# Editing a minibinder against a Bacteroidales DUF3791 protein

The target is a DUF3791 domain-containing protein from Bacteroidales, and the sequence used here may be just one domain of it.

Target sequence: MIECITTELTEYVMRDYHIGMKEALDMVYNSETYSKLIDMNSGLYYQSPLLVYDVFKEEQTTNRKEG

The binding site is a largely helical surface mixing charged, polar and hydrophobic side chains. Facing it is a 94-residue minibinder.

Starting binder: SIRERVLEVVDLFESEIARKAFEEFFDHLEEVPKKERQETRERVDRALREPSSRKALLTILQIAFHLAEKNNIDDSFEDLLDEAGDDIMNAEPN

Structure prediction before any mutation:
């Protein structure tokens, strides 16, 4: 379920970025990765939480370098 | 009741902050429109089926944050949810 993957992603973000749950959820919900996760055409919700997190991390790296 | 089931799980983490956060969540849930309340209760019930107590509670906290934002519940509740999340992430249940 998308809820389960979202919780796993949030947990990874809290742990790896050393932030609280509110800030982690804000990062996740505002990410393009989450937009793809809820998109029925993307198929991302069939992937493991770890793969989804890898996509999320690559997005964050790209956004920082483009800034 | 779903409230009692959740609080029993919360008590495994021995956090007064988390217990208060989940109690306030259920108090606020009684004040939202009936359709939202019923949908939220179903989501909470599904979350409790998770094999991990920590993951179940973190999922319910996610649901609580969404409820708070949708219903413009004040910042003190969201702060409490945030502290509960930290306690649950860092604690080991008995």
């Amino acid at each position: 379920m998308i809820e389960c993957i979202t919780t796993e992603l949030t947990e990874y973000v809290m742990r790896d970025y050393h932030i609280g749950m509110k800030e982690a959820l804000d990062m996740v919900y505002n990410s393009e990765t989450y937009s793809k996760l809820i998109d029925m055409n993307s198929g991302l919700y069939y992937q493991s939480p770890l793969l989804v997190y890898d996509v999320f991390k690559e997005e964050q790296t790209t956004n920082r370098k483009e800034g | 009741s779903i409230r009692e089931r959740v609080l029993e799980v919360v008590d495994l983490f021995e956090s007064e902050i988390a217990r208060k956060a989940f109690e306030e969540f259920f108090d606020h849930l009684e004040e939202v429109p009936k359709k939202e309340r019923q949908e939220t209760r179903e989501r909470v019930d599904r979350a409790l089926r998770e094999p991990s107590s920590r993951k179940a509670l973190l999922t319910i906290l996610q649901i609580a944050f969404h409820l708070a934002e949708k219903n413009n519940i004040d910042d003190s509740f969201e702060d409490l949810l945030d502290e509960a999340g930290d306690d649950i992430m860092n604690a080991e249940p008995n």

The target presents Glu3, Thr6, Thr7, Glu8, Glu11 and Met14 along one stretch, and Met21, Lys22, Leu25 and Asp26 along another. The binder meets them mainly with its fourth helix, flanked by its third and fifth. All structures here are models, and every effect on binding is a computed estimate that no experiment has tested.

Each mutant is built from the current lead, meaning the best design so far, and compared with it. Edits always refer to binder positions.

## 1. D82S

If D82S is made, the binder is predicted to bind the target about equally well. Asp82, on the binder's fifth helix, hydrogen-bonds to the target backbone at Met21 and Lys22. Serine keeps the bond to Lys22 and rests against that residue, suggesting that a small polar group can serve without a charge. The edit is not kept.

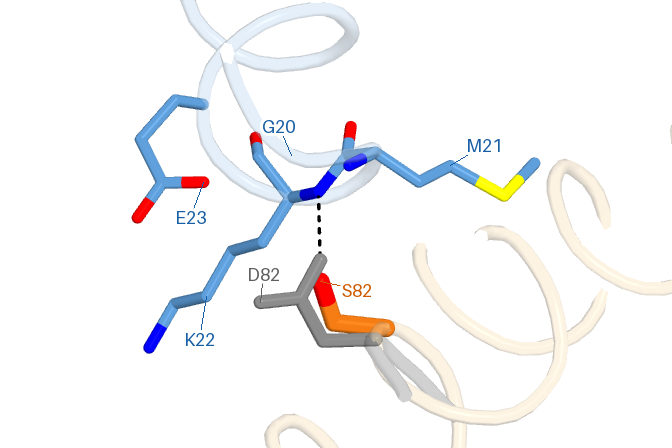
D82S beside target Gly20, Met21, Lys22 and Glu23, with the old side chain gray, the new one orange and target residues blue, as in all close-ups. These views use one predicted model apiece and draw its polar contacts as dashes; the text follows the consensus of the predictions, so the two can differ.

## 2. L61F and E78R

If L61F and E78R are applied, predicted binding goes down sharply. In the current lead, Leu61 on the fourth helix touches target Met21, and Glu78 on the fifth forms a salt bridge with target Lys22. The mutant cannot be placed reliably. The ring may crowd the methionine, or arginine may repel the lysine. Both edits are dropped.

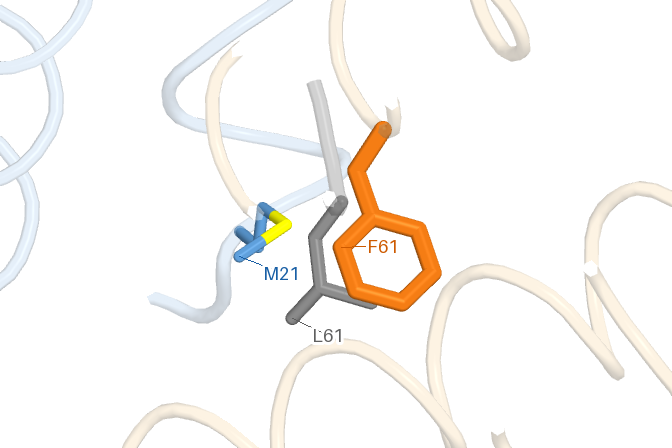
L61F with target Met21.

## 3. E50V and E69N

Against the target, the E50V and E69N form is predicted to perform on a par with the current lead. Binder loop position 50 only grazes target Cys4, as either glutamate or valine. Asparagine at 69, on the fourth helix, removes a negative charge near target Asp26 but finds no lasting partner. That repulsion apparently costs little, and the lead stands.

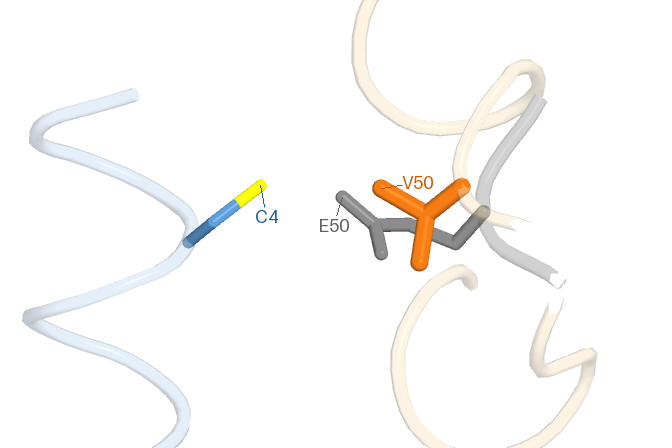
E50V with target Cys4.

## 4. D82I

For this binder, D82I is predicted to hinder binding severely, and no dependable complex emerges. Unlike aspartate or serine, the isoleucine side chain cannot hydrogen-bond to the target backbone at Met21 and Lys22. Burying backbone groups without a partner is a plausible cause, as is the branched bulk. Asp82 stays.

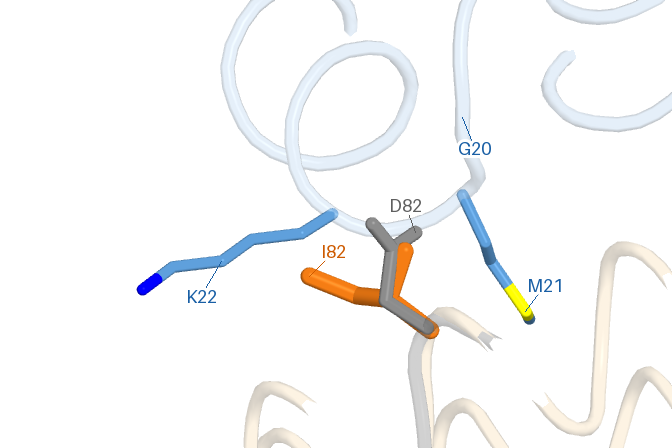
D82I laid onto the earlier design's pose, with target Gly20, Met21 and Lys22.

## 5. E50Y and Q62H

With E50Y and Q62H, the binder is expected to be much looser than the current lead. Binder Glu50 is peripheral, while Gln62 on the fourth helix lies against target Thr6 and Leu25. A rigid histidine might fit poorly there, but the mutant's placement is uncertain and the tyrosine could also be responsible. Neither is kept.

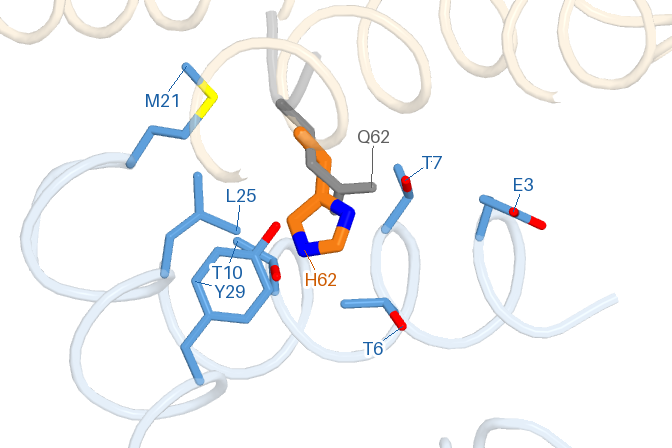
Q62H among target Glu3, Thr6, Thr7, Thr10, Met21, Leu25 and Tyr29.

## 6. K55R and D82E

If K55R and D82E are made, the binder is predicted to bind far worse. Lys55, on the binder's fourth helix, forms a salt bridge with target Glu8, and Asp82 bonds to the target backbone. Both edits preserve charge but lengthen the side chain, and no trustworthy pose results. Geometry seems to matter at one or both sites, so the lead is unchanged.

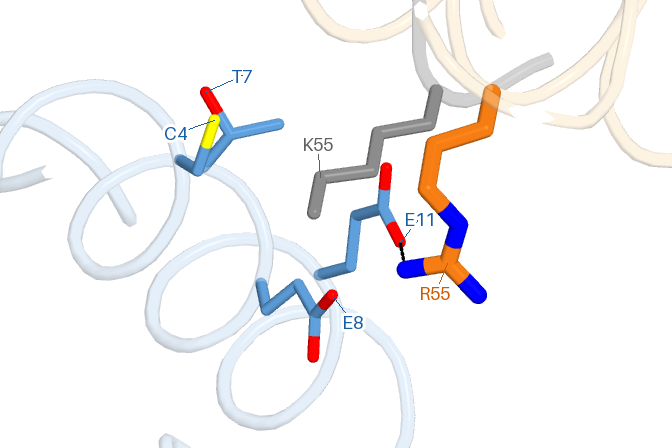
K55R near target Cys4, Thr7, Glu8 and Glu11.

## 7. L58Y and Q62I

If L58Y and Q62I are applied, predicted binding goes down. Leu58, on the binder's fourth helix, sits against target Glu11 and Met21, a turn away from Gln62. Tyrosine adds bulk and isoleucine removes a polar group. With the binding mode unresolved, neither can be singled out, and both are discarded.

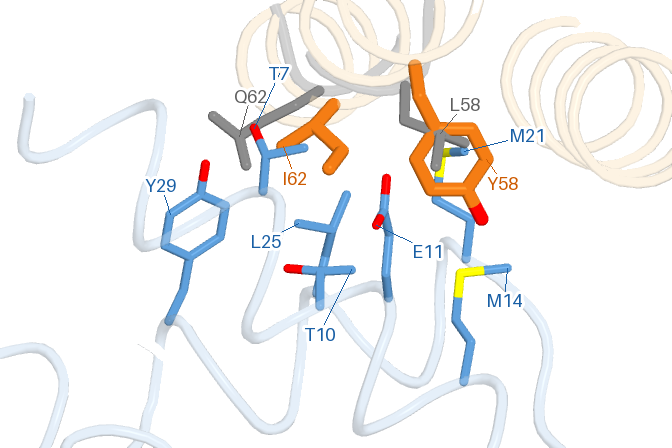
L58Y and Q62I with target Thr7, Thr10, Glu11, Met14, Met21, Leu25 and Tyr29.

## 8. V9L and R41Y

The V9L and R41Y form is predicted to perform about as well as the current lead. These positions, on the binder's first and third helices, make no persistent contact with the target before or after, which probably explains the indifference. They are not carried forward.

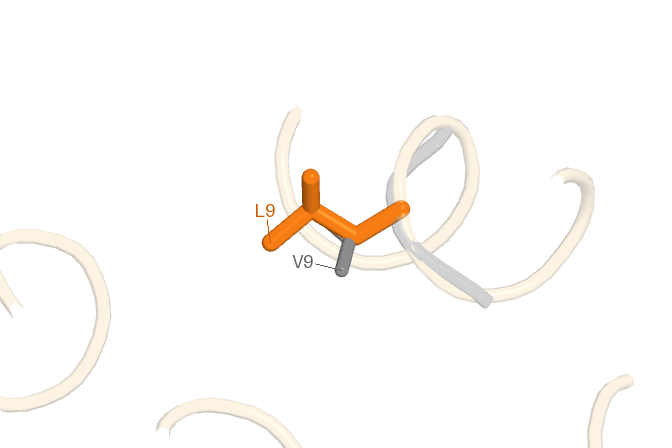
V9L, with no target residue close enough to be drawn.

## 9. L58F and E69L

Together, L58F and E69L are predicted to hinder binding, leaving no well-defined complex. A ring again replaces the binder leucine beside target Glu11 and Met21, while Glu69, near target Asp26, turns hydrophobic. Since position 69 tolerated asparagine, suspicion leans toward the ring, without proof. The lead stands.

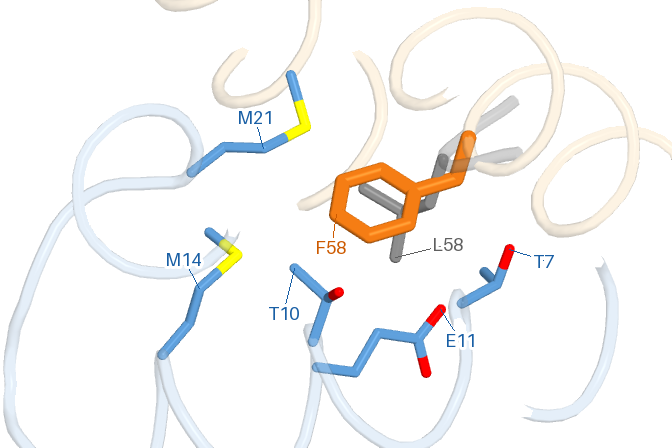
L58F with target Thr7, Thr10, Glu11, Met14 and Met21.

## 10. L61Y and Q62T

With L61Y and Q62T, the binder is expected to be looser than the current lead. The edits enlarge the side chain facing target Met21 and shorten the one reaching target Thr6 and Leu25. The pose is unreliable, as it was with phenylalanine at 61, hinting that a ring fits badly there. This pair is rejected.

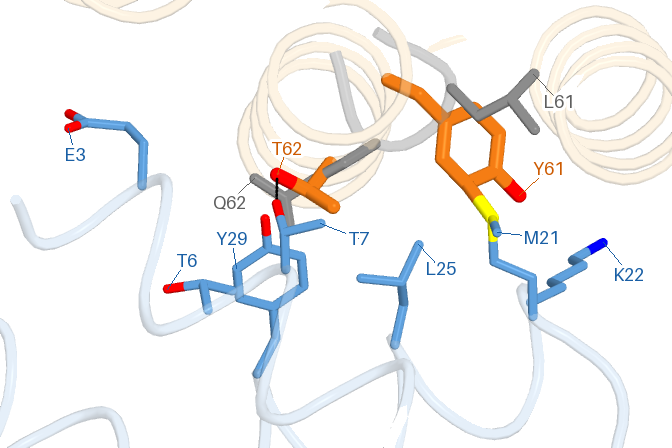
L61Y and Q62T with target Glu3, Thr6, Thr7, Met21, Lys22, Leu25 and Tyr29.

## 11. R43H and K55Y

If R43H and K55Y are made, the binder is predicted to bind far worse. Arg43, on the binder's third helix, pairs with target Glu3, as Lys55 does with target Glu8. Tyrosine is neutral and histidine mostly so, and losing these positive charges may be why the mutant finds no convincing placement. Both are dropped.

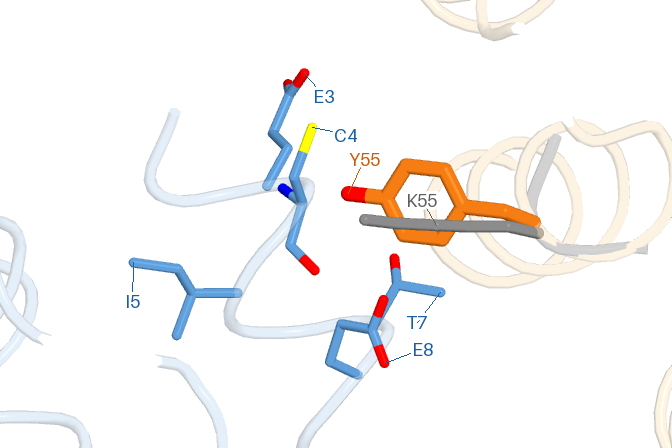
K55Y laid onto the earlier design's pose, with target Glu3, Cys4, Ile5, Thr7 and Glu8.

## 12. T59I and Q62T

If T59I and Q62T are applied, predicted binding goes up. On the binder's fourth helix, Thr59 gives up its hydrogen bond to target Thr7, and isoleucine instead nestles against target Glu3, Cys4 and Thr7. Thr62 takes over bonding to Thr7, keeping contact with target Thr6 but losing Leu25. Binder Asp79 also gains a salt bridge with target Lys22.

The pair appears to add hydrophobic contact while keeping the target's hydroxyl satisfied. Q62T also appeared in mutant 10, so its companion evidently matters. This mutant becomes the current lead.

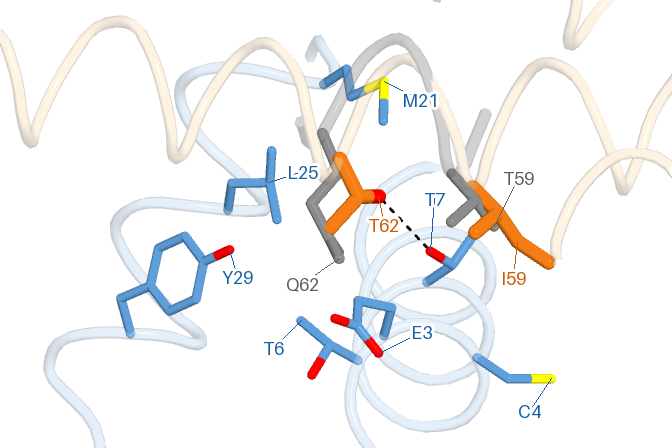
T59I and Q62T with target Glu3, Cys4, Thr6, Thr7, Met21, Leu25 and Tyr29.

## 13. K55H and L58F

The K55H and L58F form is predicted to perform far worse than the current lead. His55 touches target Thr7 and Glu8 but loses the salt bridge. Phe58 spreads from target Glu11 onto Thr7, Met14 and Met21. Meanwhile binder Ile59 leaves target Cys4, and binder Thr62 trades its bond to Thr7 for contact with target Leu25. Broader contact seems a poor exchange for these specific interactions, and neither edit is kept.

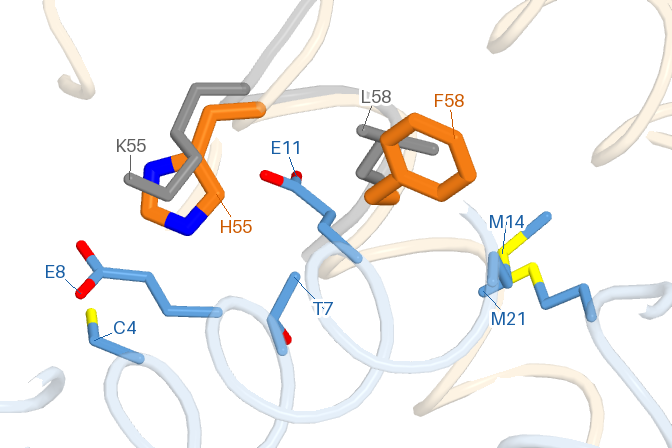
K55H and L58F with target Cys4, Thr7, Glu8, Glu11, Met14 and Met21.

## 14. E50Q and E78Q

For this binder, E50Q and E78Q are predicted to be roughly binding-neutral. Gln50 only brushes target Met1 and Cys4. Gln78 still lies against target Lys22 without the salt bridge, perhaps affordable because binder Asp79 also pairs with that lysine. The lead is unchanged.

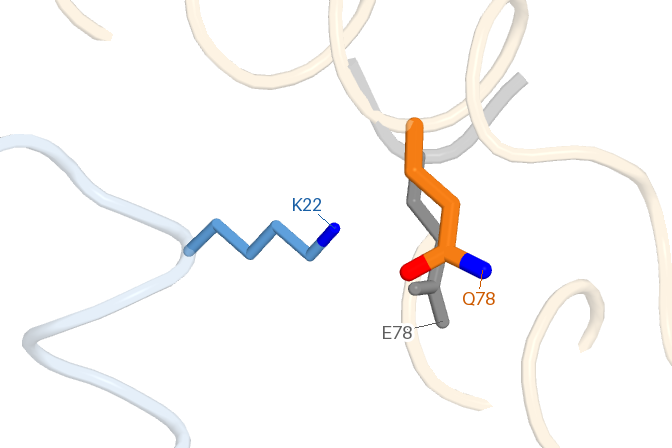
E78Q with target Lys22.

## 15. R43K and R46E

With R43K and R46E, the binder is expected to be tighter than the current lead. Both sit on its third helix. Lys43 preserves the salt bridge with target Glu3, and Glu46 settles against target Met1, which arginine only skimmed. Binder Met89 loses contact with target Glu11. A closer fit at the target's N-terminus may explain the gain, though neither edit is isolated. Both enter the new lead.

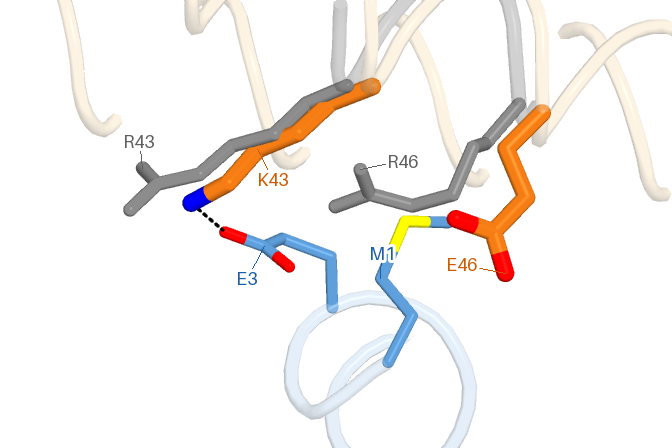
R43K and R46E with target Met1 and Glu3.

## 16. I59Y and N72G

If I59Y and N72G are made, the binder is predicted to bind far worse. Tyr59 keeps contact with target Glu3 and Cys4 and reaches Met1, but leaves Thr7. Binder Ile63 loses target Glu3, while binder Met89 regains target Glu11. Loop position 72 has no stable contact in either form. The pair is discarded.

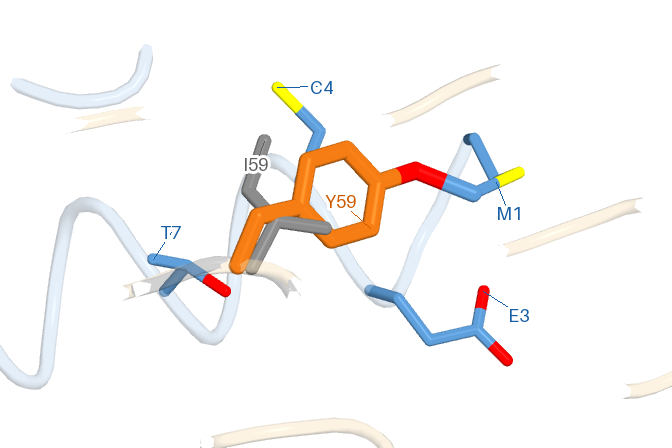
I59Y with target Met1, Glu3, Cys4 and Thr7.

## 17. I59Y

If I59Y is applied alone, predicted binding again falls steeply, so the tyrosine is sufficient. Position 59 again loses target Thr7, binder Ile63 loses target Glu3, and binder Met89 regains target Glu11. The ring is probably too large for a spot that accepts threonine or isoleucine. Ile59 stays.

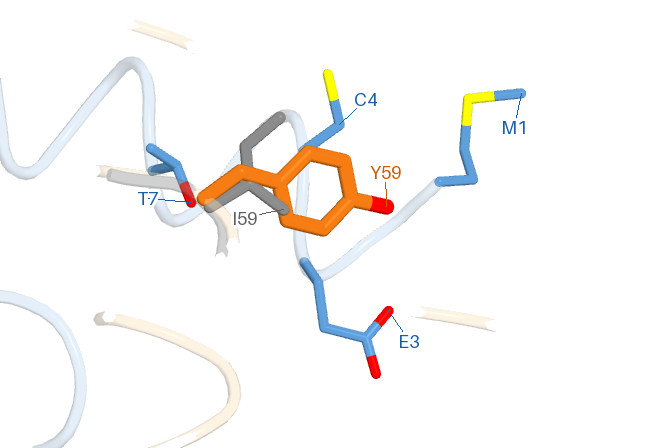
The single edit I59Y with target Met1, Glu3, Cys4 and Thr7.

## 18. A47D and I63V

The A47D and I63V form is predicted to perform far worse than the current lead. Binder Ala47, on the third helix, lightly touches target Met1, and Ile63, on the fourth, leans on target Glu3. Aspartate brings charge toward an acidic region and valine shortens a contact, but without a credible pose the cause stays open. Neither is kept.

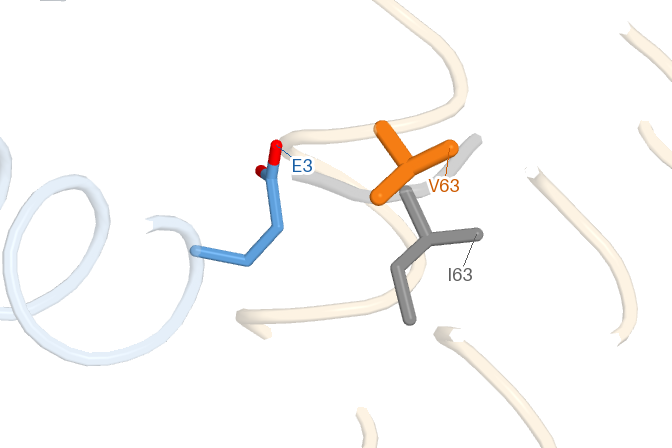
I63V with target Glu3.

## 19. H66E

For this binder, H66E is predicted to help binding. His66, on the fourth helix, only grazes target Tyr29, whereas glutamate hydrogen-bonds to it. Glu66 also lies against target Glu3, bringing like charges together; the new bond may outweigh this, with binder Lys43 perhaps softening the repulsion. Binder Met89 gains contact with target Glu11 and Arg15. The edit is kept.

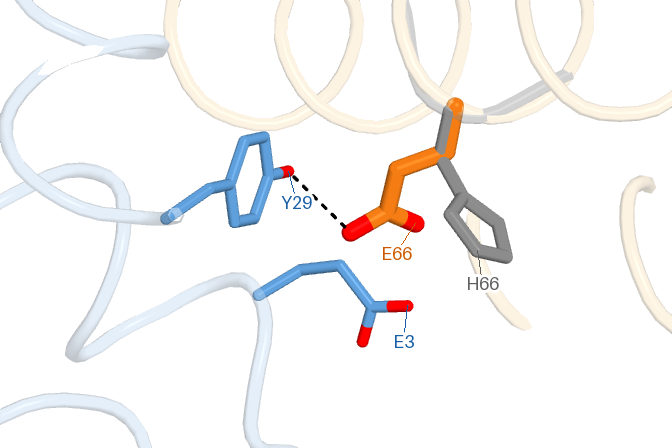
H66E with target Glu3 and Tyr29.

## What this target wants from a binder

The best design carries R43K, R46E, T59I, Q62T and H66E. It is predicted to bind far better than the starting binder, with a confidently modelled interface.

Final binder: SIRERVLEVVDLFESEIARKAFEEFFDHLEEVPKKERQETREKVDEALREPSSRKALLIILTIAFELAEKNNIDDSFEDLLDEAGDDIMNAEPN

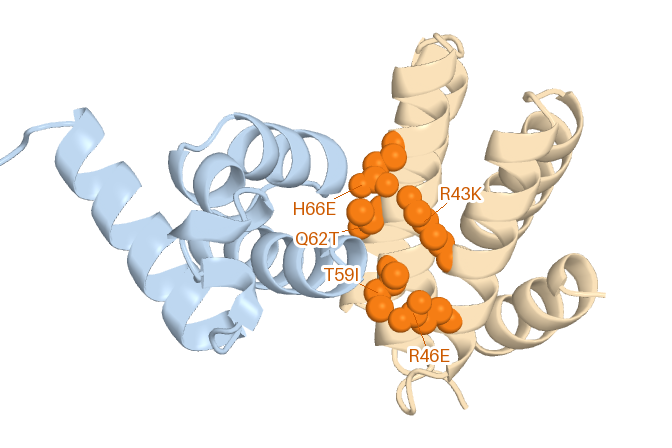
The final complex, target pale blue and binder pale orange, with side chains that differ from the start as orange spheres.

The predictions favor a closely fitted fourth helix: isoleucine at 59 against target Glu3, Cys4 and Thr7, threonine at 62 bonding to Thr7, and glutamate at 66 bonding to Tyr29. The binder's Leu58, Leu61, Ile63 and Phe65 supply hydrophobic contact with target Glu11, Met21, Glu3 and the Met21–Leu25 patch, respectively.

Around this core, the models favor lysines at binder positions 43 and 55 for target Glu3 and Glu8, and glutamate at 46 beside target Met1. On the fifth helix, position 82 suits a short hydrogen-bonding side chain, Glu78 and Asp79 meet target Lys22, and Met89 covers target Glu11, Met14 and Arg15.

The predictions argue against tyrosine at 59 and isoleucine at 82, each tested alone. Rings at 58 or 61 and replacements for Lys55 also look unfavorable, though they were only tried alongside other edits.